# Mutating a minibinder against maize BAK6

The target is the disease resistance protein BAK6 from Zea mays.

Target sequence: NTDGDILYKQRLAWEDPNNVLQSWDPTLANPCTWFHVTCNLNNSVIRVDLGKAGISGPLLPDLGALESLQYMELFGNSLNGSIPSTLGNLTDLISLDLWDNLLTGPIPTTLGSISTLRYLRLYENNLTGPIPPSFGNLTSLLELKLHRNSLSGSIPASLGNIKSLQFLKLNENMLTGTVPLEVLSLVVVGNLTELNIARNNLDGTVRSSGLRVTAVIQDMRIA

Starting binder sequence: MTDKEFDEKASKAFDKSVPESERLKAFQDAVEHVAEIMQTAKTEEEAEAAKSHYKMKIEDKLKN

Computed backbone of the complex, before any changes:
């Protein structure tokens, strides 16, 4: 089974001191009885659930070949290296949770190709470079959480295309410039209920609004 | 803020002859006004009605 071979190769690249991957046995016909793996009726992997599993090591590009994958839940580990651009090939993906790891390098622009994404959570890593403007193509996205990284550059105006977006957390990065009018407009023309841009290098101020709409005030530059 | 004041702020925000910092401030004022109306609404129906009112005003400007 191709999906099982992919996941077993990934198991071999990881350190697993808690033996949470012990059931990942490549001699089985498919991975669908492996703990932390969920399959559809055709024995294709649709979920990998390894939150806070104590694993470390890289994400292999081969993970992008899990064609039916809907949920990649790998948060709270010691995953390192970069996010593979091949994850953009996961065209059924609904949720990508890589938060609270040691990931570095840029966010791949190819993630903007995953039109089915609802949840993209990459916060609490060491990611660098810009927020990809291609994320404006993620028109089903409900949550974009990139806070607590080293992201730089401006907030893309194209994020204003994501009318479905409810939560946009970009706080604690090195973002510059002003909040695009298109993004602010999502409070009115979209569904945005939380916008957090605190602790960046941004200009201007957006006031917190309380119960139904929350924006975080960014400080004016102090002379 | 009145609907007239909102219209003035929104118009200023999309007037390219105005400096960018002034346009951003005007738009932030307008969005904050809508957020405050939605925040003080007693029901979700009232909040949605207010949102729909201002959504129409802004959508036309975003298309240009």
């Amino acid at each position: 089974n191709t999906d099982g071979d992919i996941l077993y190769k990934q198991r071999l690249a990881w350190e697993d001191p808690n033996n949470v991957l012990q059931s990942w046995d490549p001699t089985l016909a498919n991975p669908c009885t492996w703990f932390h793996v969920t399959c559809n009726l055709n024995n294709s992997v649709i979920r990998v659930d390894l939150g806070k599993a104590g694993i470390s090591g890289p994400l292999l590009p081969d993970l992008g070949a899990l064609e039916s994958l809907q949920y990649m839940e790998l948060f709270g580990n010691s995953l390192n290296g970069s996010i593979p651009s091949t994850l953009g090939n996961l065209t059924d993906l609904i949720s990508l949770d890589l938060w609270d790891n040691l990931l570095t390098g840029p966010i791949p622009t190819t993630l903007g190709s995953i039109s089915t994404l609802r949840y993209l959570r990459l916060y609490e890593n060491n990611l660098t470079g810009p927020i990809p403007p291609s994320f404006g193509n993620l028109t089903s996205l409900l949550e974009l959480k990139l806070h607590r990284n080293s992201l730089s550059g401006s907030i893309p105006a194209s994020l204003g295309n994501i009318k479905s977006l409810q939560f946009l957390k970009l706080n604690e990065n090195m973002l510059t410039g002003t909040v695009p009018l298109e993004v602010l407009s999502l409070v009115v023309v979209g569904n945005l209920t939380e916008l957090n841009i605190a602790r960046n290098n941004l200009d201007g101020t957006v006031r917190s609004s309380g119960l139904r709409v929350t924006a975080v005030i960014q400080d004016m530059r102090i002379a | 803020m009145t609907d007239k004041e909102f219209d003035e702020k929104a118009s200023k925000a999309f007037d390219k002859s105005v400096p960018e910092s002034e346009r951003l401030k005007a738009f932030q004022d307008a969005v904050e006004h809508v957020a405050e109306i939605m925040q003080t609404a007693k029901t979700e129906e009232e909040a949605e009605a207010a949102k729909s009112h201002y959504k129409m005003k802004i959508e036309d400007k975003l298309k240009n």

All structures and binding effects here are computed predictions, and none has been tested by experiment.

## 1. F27V

F27, on the binder's second helix, rests against target L181, L184 and S185. With valine in its place, predicted affinity decreases, and the starting design stays the parent. The candidate has no reliable bound position; valine is probably too short to cover the two leucines.

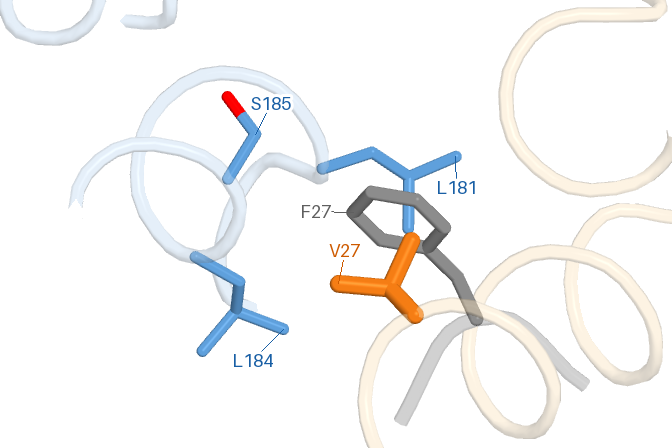
F27V beside target L181, L184 and S185, with the old side chain gray, the new one orange and target residues blue. Dashes in these pictures mark polar contacts in a single prediction; the text goes by what most predictions agree on, which may be fewer bonds.

## 2. E8R+F27G+A30V+K51N

Besides F27, this candidate changes K51 on helix 3, which lies against target V188 and hydrogen bonds to the G190 backbone. Binder E8 and A30 have no regular target partners. Predicted affinity decreases, and the model cannot place the binder with confidence. Removing the side chain at 27 is a plausible cause, given the valine result, though the other mutations may contribute.

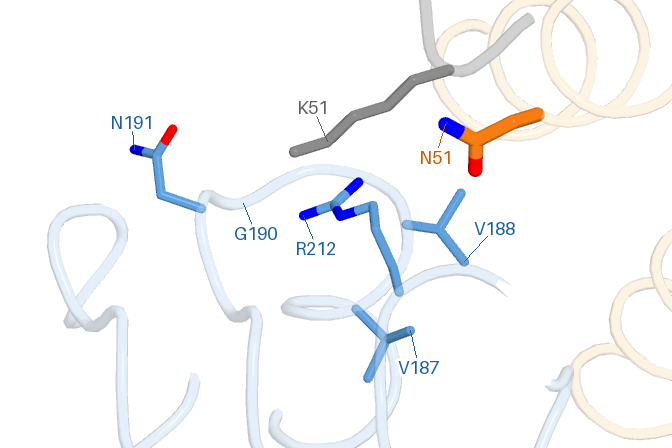
K51N with target V187, V188, G190, N191 and R212.

## 3. M38I+A47L+K51N

K51N now comes with changes to M38 and A47, which only graze target R212. Again predicted affinity decreases, and no dependable complex emerges. Asparagine may fall short of the target residues that lysine reaches, but it is never tested alone.

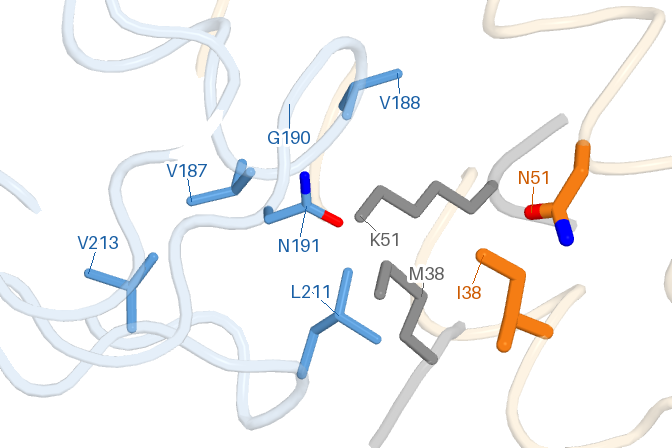
K51N and M38I near target V187, V188, G190 and L211.

## 4. M38Y+A41D+A47Q

The same two neighbors of target R212 change along with A41, a binder loop residue with no lasting target contact. The result is a decrease in predicted affinity. The binder's placement becomes uncertain, which such faint original contacts do not explain.

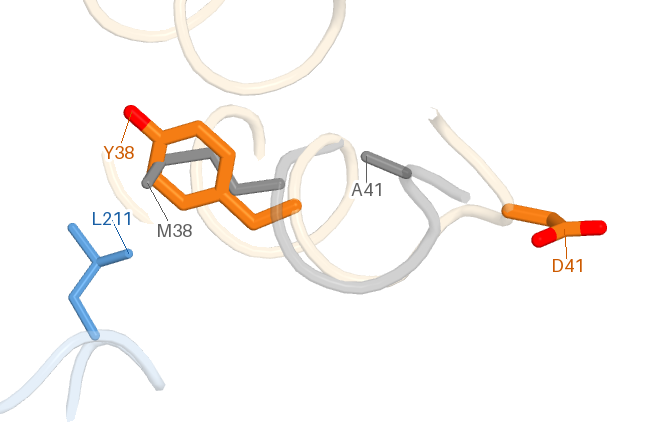
M38Y and A41D near target L211, with the old binder superimposed on the new pose.

## 5. Q28H+A47W

Q28 on helix 2 touches target T205 and hydrogen bonds to its backbone, while A47 sits at the fringe by target R212. Predicted affinity is essentially unchanged, so the parent stays.

H28 bonds to the backbone of target T205 and R207, and W47 leans on target R212. However, binder V31 and V34 lose their packing against target V187 and V188, so gains and losses may cancel.

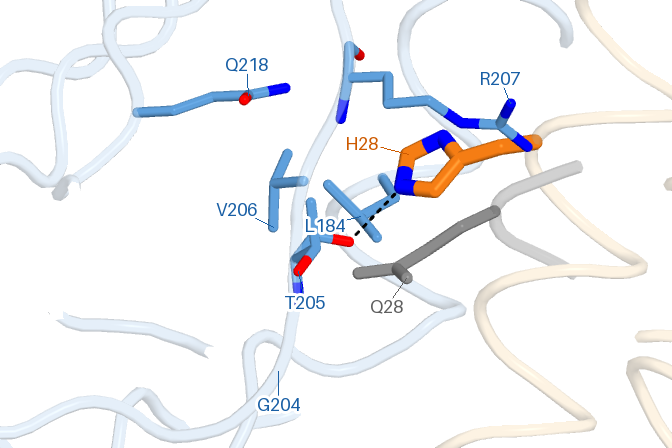
Q28H among target L184, G204, T205, V206 and R207.

## 6. A10L

A10 lies on helix 1 and makes no consistent contact with the target. Predicted affinity increases, and this candidate becomes the parent. L10 does not engage the target either, but binder L24 picks up target V179. The larger side chain may adjust the packing of the binder's own helices, an indirect effect that the contacts cannot confirm.

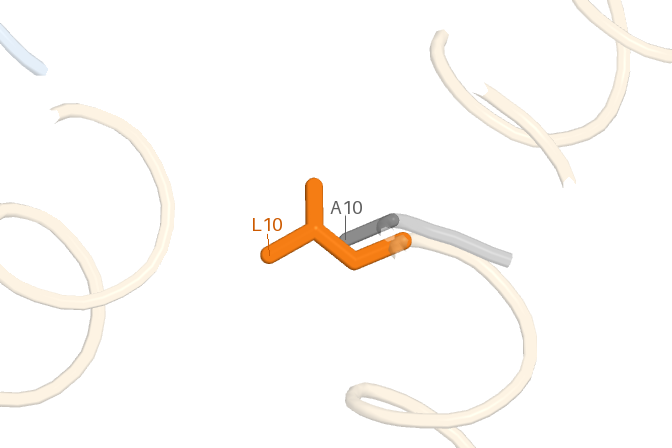
A10L, with no target residue near enough to draw.

## 7. H33F+I37M+Y54L

H33 and I37 on helix 2 have no regular target partners, and Y54 on helix 3 just brushes target V188. Predicted affinity holds about level, and the mutations are left behind. This looks like another trade: L54 settles against target V188 and binder V31 reaches target L211, but binder L24, V31 and V34 let go of target V179, V187 and V188, respectively.

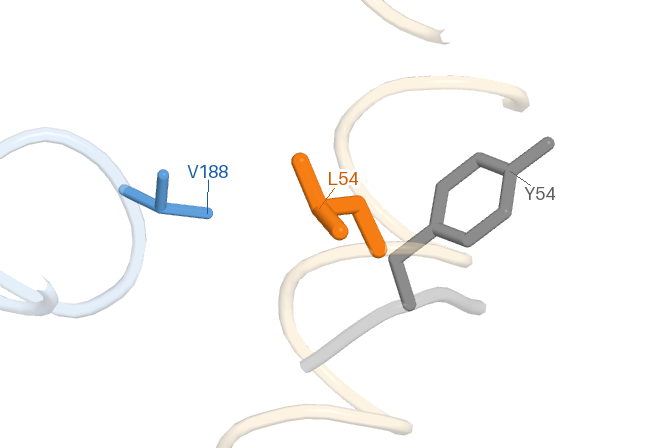
Y54L next to target V188.

## 8. F27L+A35V+M38K+E44K

F27, over target L181, L184 and S185, changes with three peripheral residues. A35 and M38 skim target V187, M38 also skims target R212, and E44 has no stable contact. Predicted affinity increases, and all four mutations pass into the parent.

L27 keeps both target leucines, and binder L62 gains target V189, although L24 loses target V179. V35, K38 and K44 make only glancing contacts. Leucine reaches farther than valine and appears sufficient for this hydrophobic patch, but the gain belongs to the set.

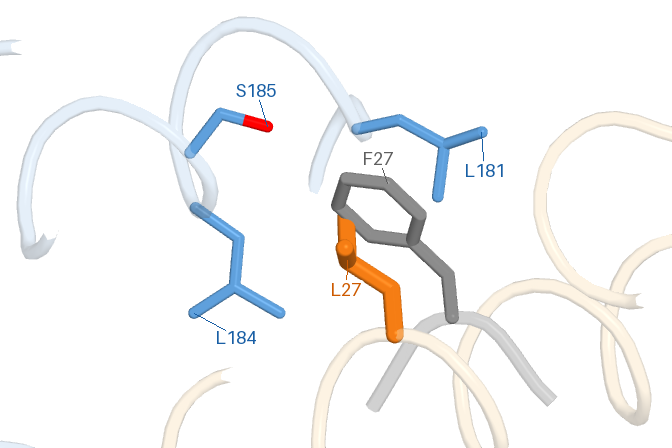
F27L against target L181, L184 and S185.

## 9. K38T+Q39L

Toward the end of helix 2, K38 lightly touches target I222, and Q39 does the same to target D219 and R221. Predicted affinity decreases, so the parent is retained. L39 finds target L211 and R212 and T38 has no partner, while binder E20 loses a hydrogen bond to target T178. New packing at one end of the helix may pull the other end out of position.

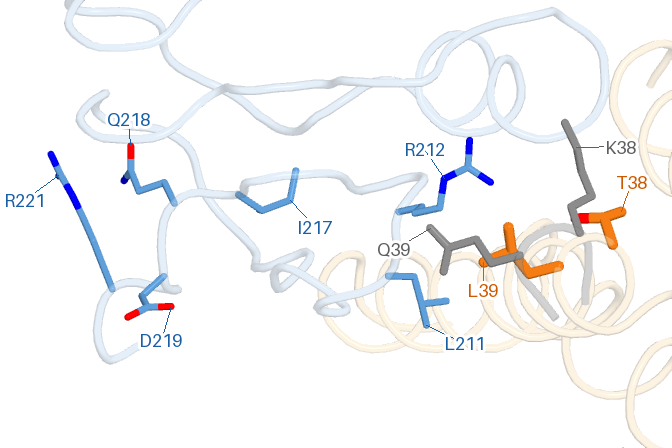
Q39L and K38T with target L211, R212, D219 and R221.

## 10. E20L+V35A+K44W+I58L

E20 hydrogen bonds to target T178, and I58 on helix 3 sits against target V188 and V189. V35 is marginally in contact with target V187 and Q218, and K44 with target I222. Predicted affinity decreases sharply, leaving no credible bound arrangement. Leucine cannot make the side-chain hydrogen bond of E20, and its different branching at 58 may fit the valines poorly; these effects cannot be separated.

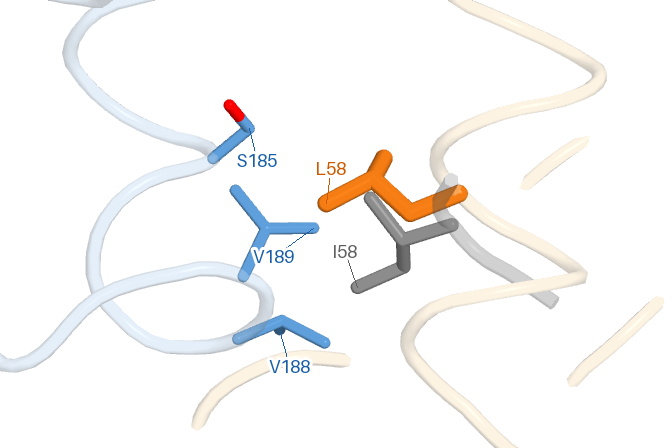
I58L beside target S185, V188 and V189.

## 11. R23Q+K25E+A30P

All three sites are on helix 2, where R23 grazes target L181 and neither K25 nor A30 holds a target contact. There is a slight increase in predicted affinity, enough to make this the parent.

Q23 now lies against target L181, E25 forms a salt bridge with target R207, and binder Q28 gains hydrogen bonds to the backbone of target T205 and R207. Swapping a positive charge for a negative one near an arginine plausibly helps. Proline usually strains a helix and could offset some of that benefit.

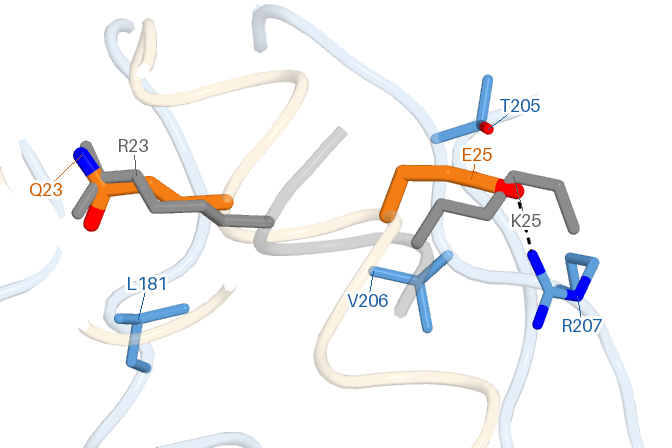
K25E and R23Q with target L181, T205, V206 and R207.

## 12. E20L+E25Q+K55F

Each of these residues has a target partner: E20 bonds to T178, E25 pairs with R207, and K55 lies along V189. The candidate shows a large decrease in predicted affinity and is dropped. With no trustworthy pose to inspect, the likeliest explanation is the joint loss of a hydrogen bond and a salt bridge, though the rigid ring at 55 might also interfere.

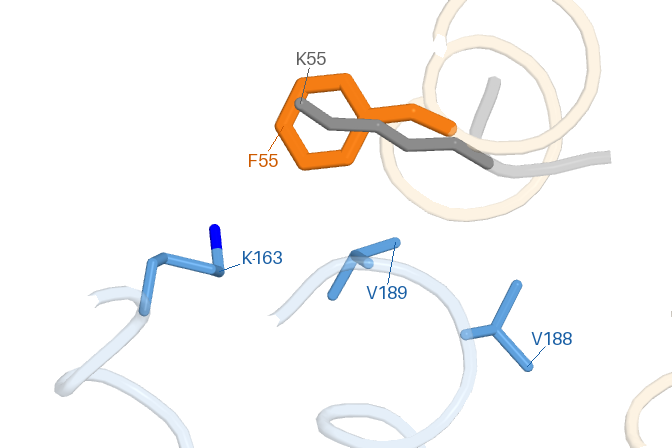
K55F near target K163, V188 and V189.

## 13. F14Y+E20D+Q23L+K51Y

F14 on helix 1 and Q23 both contact target L181, E20 bonds to target T178, and K51 now only skirts target V188, G190 and N191. Predicted affinity decreases steeply, and the binding position is unresolved. Aspartate keeps the charge at 20 but may lack the reach, and the hydroxyl of Y14 may be unwelcome beside a leucine. Neither idea is tested separately.

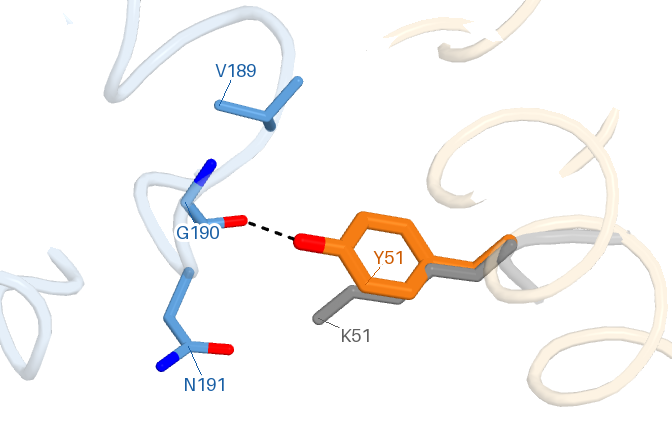
K51Y by target V189, G190 and N191, with the old binder superimposed on the new pose.

## 14. A13V+E32D

A13 on helix 1 is just within reach of target L181, and E32 forms a salt bridge with target R207. Predicted affinity decreases by a wide margin, and the parent stands.

V13 presses on target L181 and D32 keeps the bridge, but binder E25 loses its own bridge to that arginine. Binder V31 and L62 also lose target V188 and V189. A shorter acid may draw the arginine away, or the added bulk at 13 may tilt the binder. Even conservative mutations can disturb contacts well beyond their own.

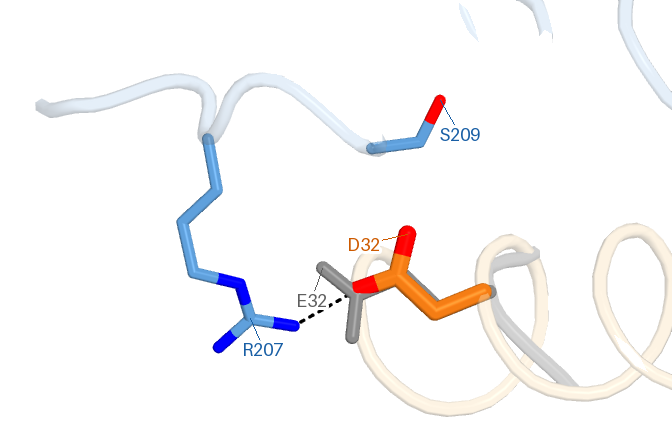
E32D with target R207 and S209.

## 15. L27Y

L27 covers target L181 and L184. Tyrosine leaves predicted affinity about where it was, so the parent keeps leucine. Y27 holds both leucines and adds a hydrogen bond to target S185, but binder E20, Q23 and L24 lose their contacts with target T178, L181 and V179. The site seems to accept a ring at the price of small shifts nearby.

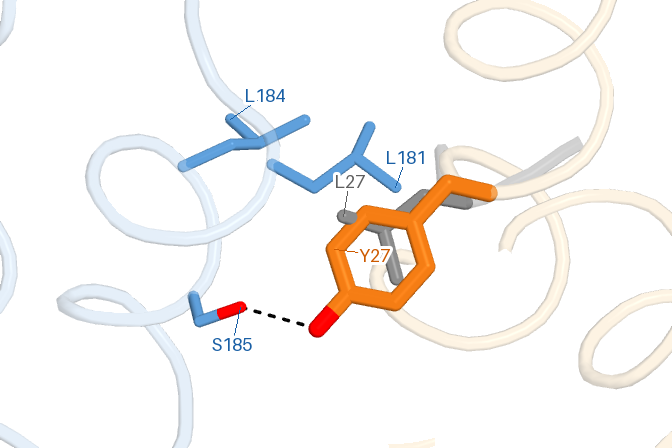
L27Y against target L181, L184 and S185.

## 16. H33F+Q39K

On helix 2, H33 has no persistent target contact and Q39 brushes target G210 and L211. Predicted affinity increases, and both mutations are carried forward. Neither new side chain engages the target, although binder K55 gains target V188, so the contacts explain little. H33F also appears in the neutral candidate 7, but the different background prevents assigning the gain to Q39K.

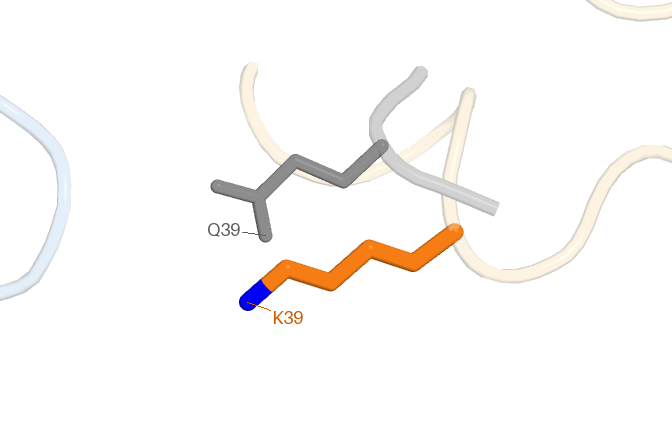
Q39K, with the old binder superimposed on the new pose and no target residue near enough to draw.

## 17. L27F+Q28M+I58Y

L27 sits on target L181 and L184, Q28 bonds to the backbone of target T205 and R207, and I58 meets target V188 and V189. Predicted affinity decreases greatly, and the candidate yields no convincing complex. Phenylalanine at 27 is accommodated in the starting design, which points suspicion toward the other two. Methionine cannot reproduce the hydrogen bonds of glutamine, and tyrosine may crowd the valines.

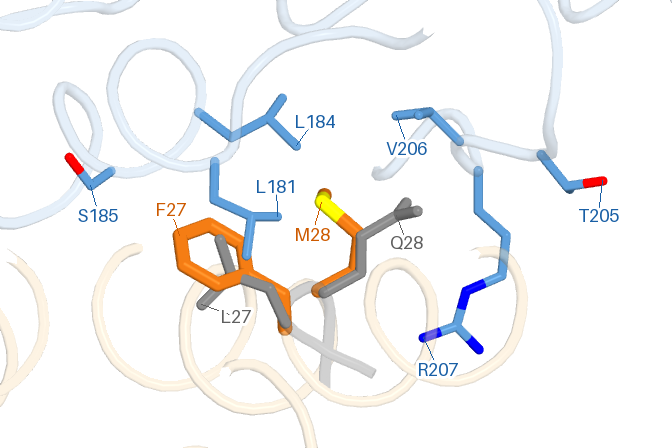
Q28M and L27F with target L181, L184, S185, T205, V206 and R207.

## The resulting design

Candidate 16 is the best overall, carrying A10L+R23Q+K25E+F27L+A30P+H33F+A35V+M38K+Q39K+E44K. Its predicted affinity is far higher than that of the starting design, and its interface is modeled with moderate confidence.

Final binder sequence: MTDKEFDEKLSKAFDKSVPESEQLEALQDPVEFVVEIKKTAKTKEEAEAAKSHYKMKIEDKLKN

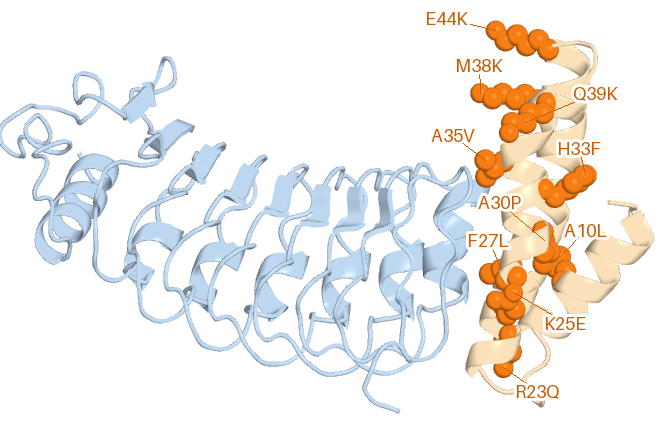
The final complex, with the target pale blue, the binder pale orange and side chains that differ from the start as orange spheres.

## What BAK6 wants from a binder

The predictions favor nonpolar cover for the target's helical surface from L181 to V189. Binder position 27 needs a substantial side chain over target L181 and L184: leucine, phenylalanine and tyrosine are accommodated, whereas valine is disfavored, as glycine probably is. Binder F14 and Q23 help surround target L181, and L24 covers target V179 and V206. Binder V31, V34, K55, I58, E59 and L62 enclose the target's V187 to V189 stretch, with V35 on nearby target L211.

At the target's loops, the predictions favor polar side chains with enough reach. Binder E25, D29 and E32 gather negative charge around target R207, while Q28 hydrogen bonds to that loop's backbone, a role histidine can also fill. Binder E20 bonds to target T178 and seems worth keeping. Every candidate that replaces it suffers a large predicted loss, though each carries other mutations, and L27Y gives up the bond at no net cost.

The predictions argue against shortening or neutralizing these acids, removing hydrogen bonding at 28, or reshaping I58, with the caveat that this evidence comes from combined mutations. Extra hydrophobic contacts at the rim bring no predicted benefit when existing ones are lost. Mutations outside the interface, such as A10L, can raise predicted affinity and are worth exploring while the central packing and polar contacts stay in place.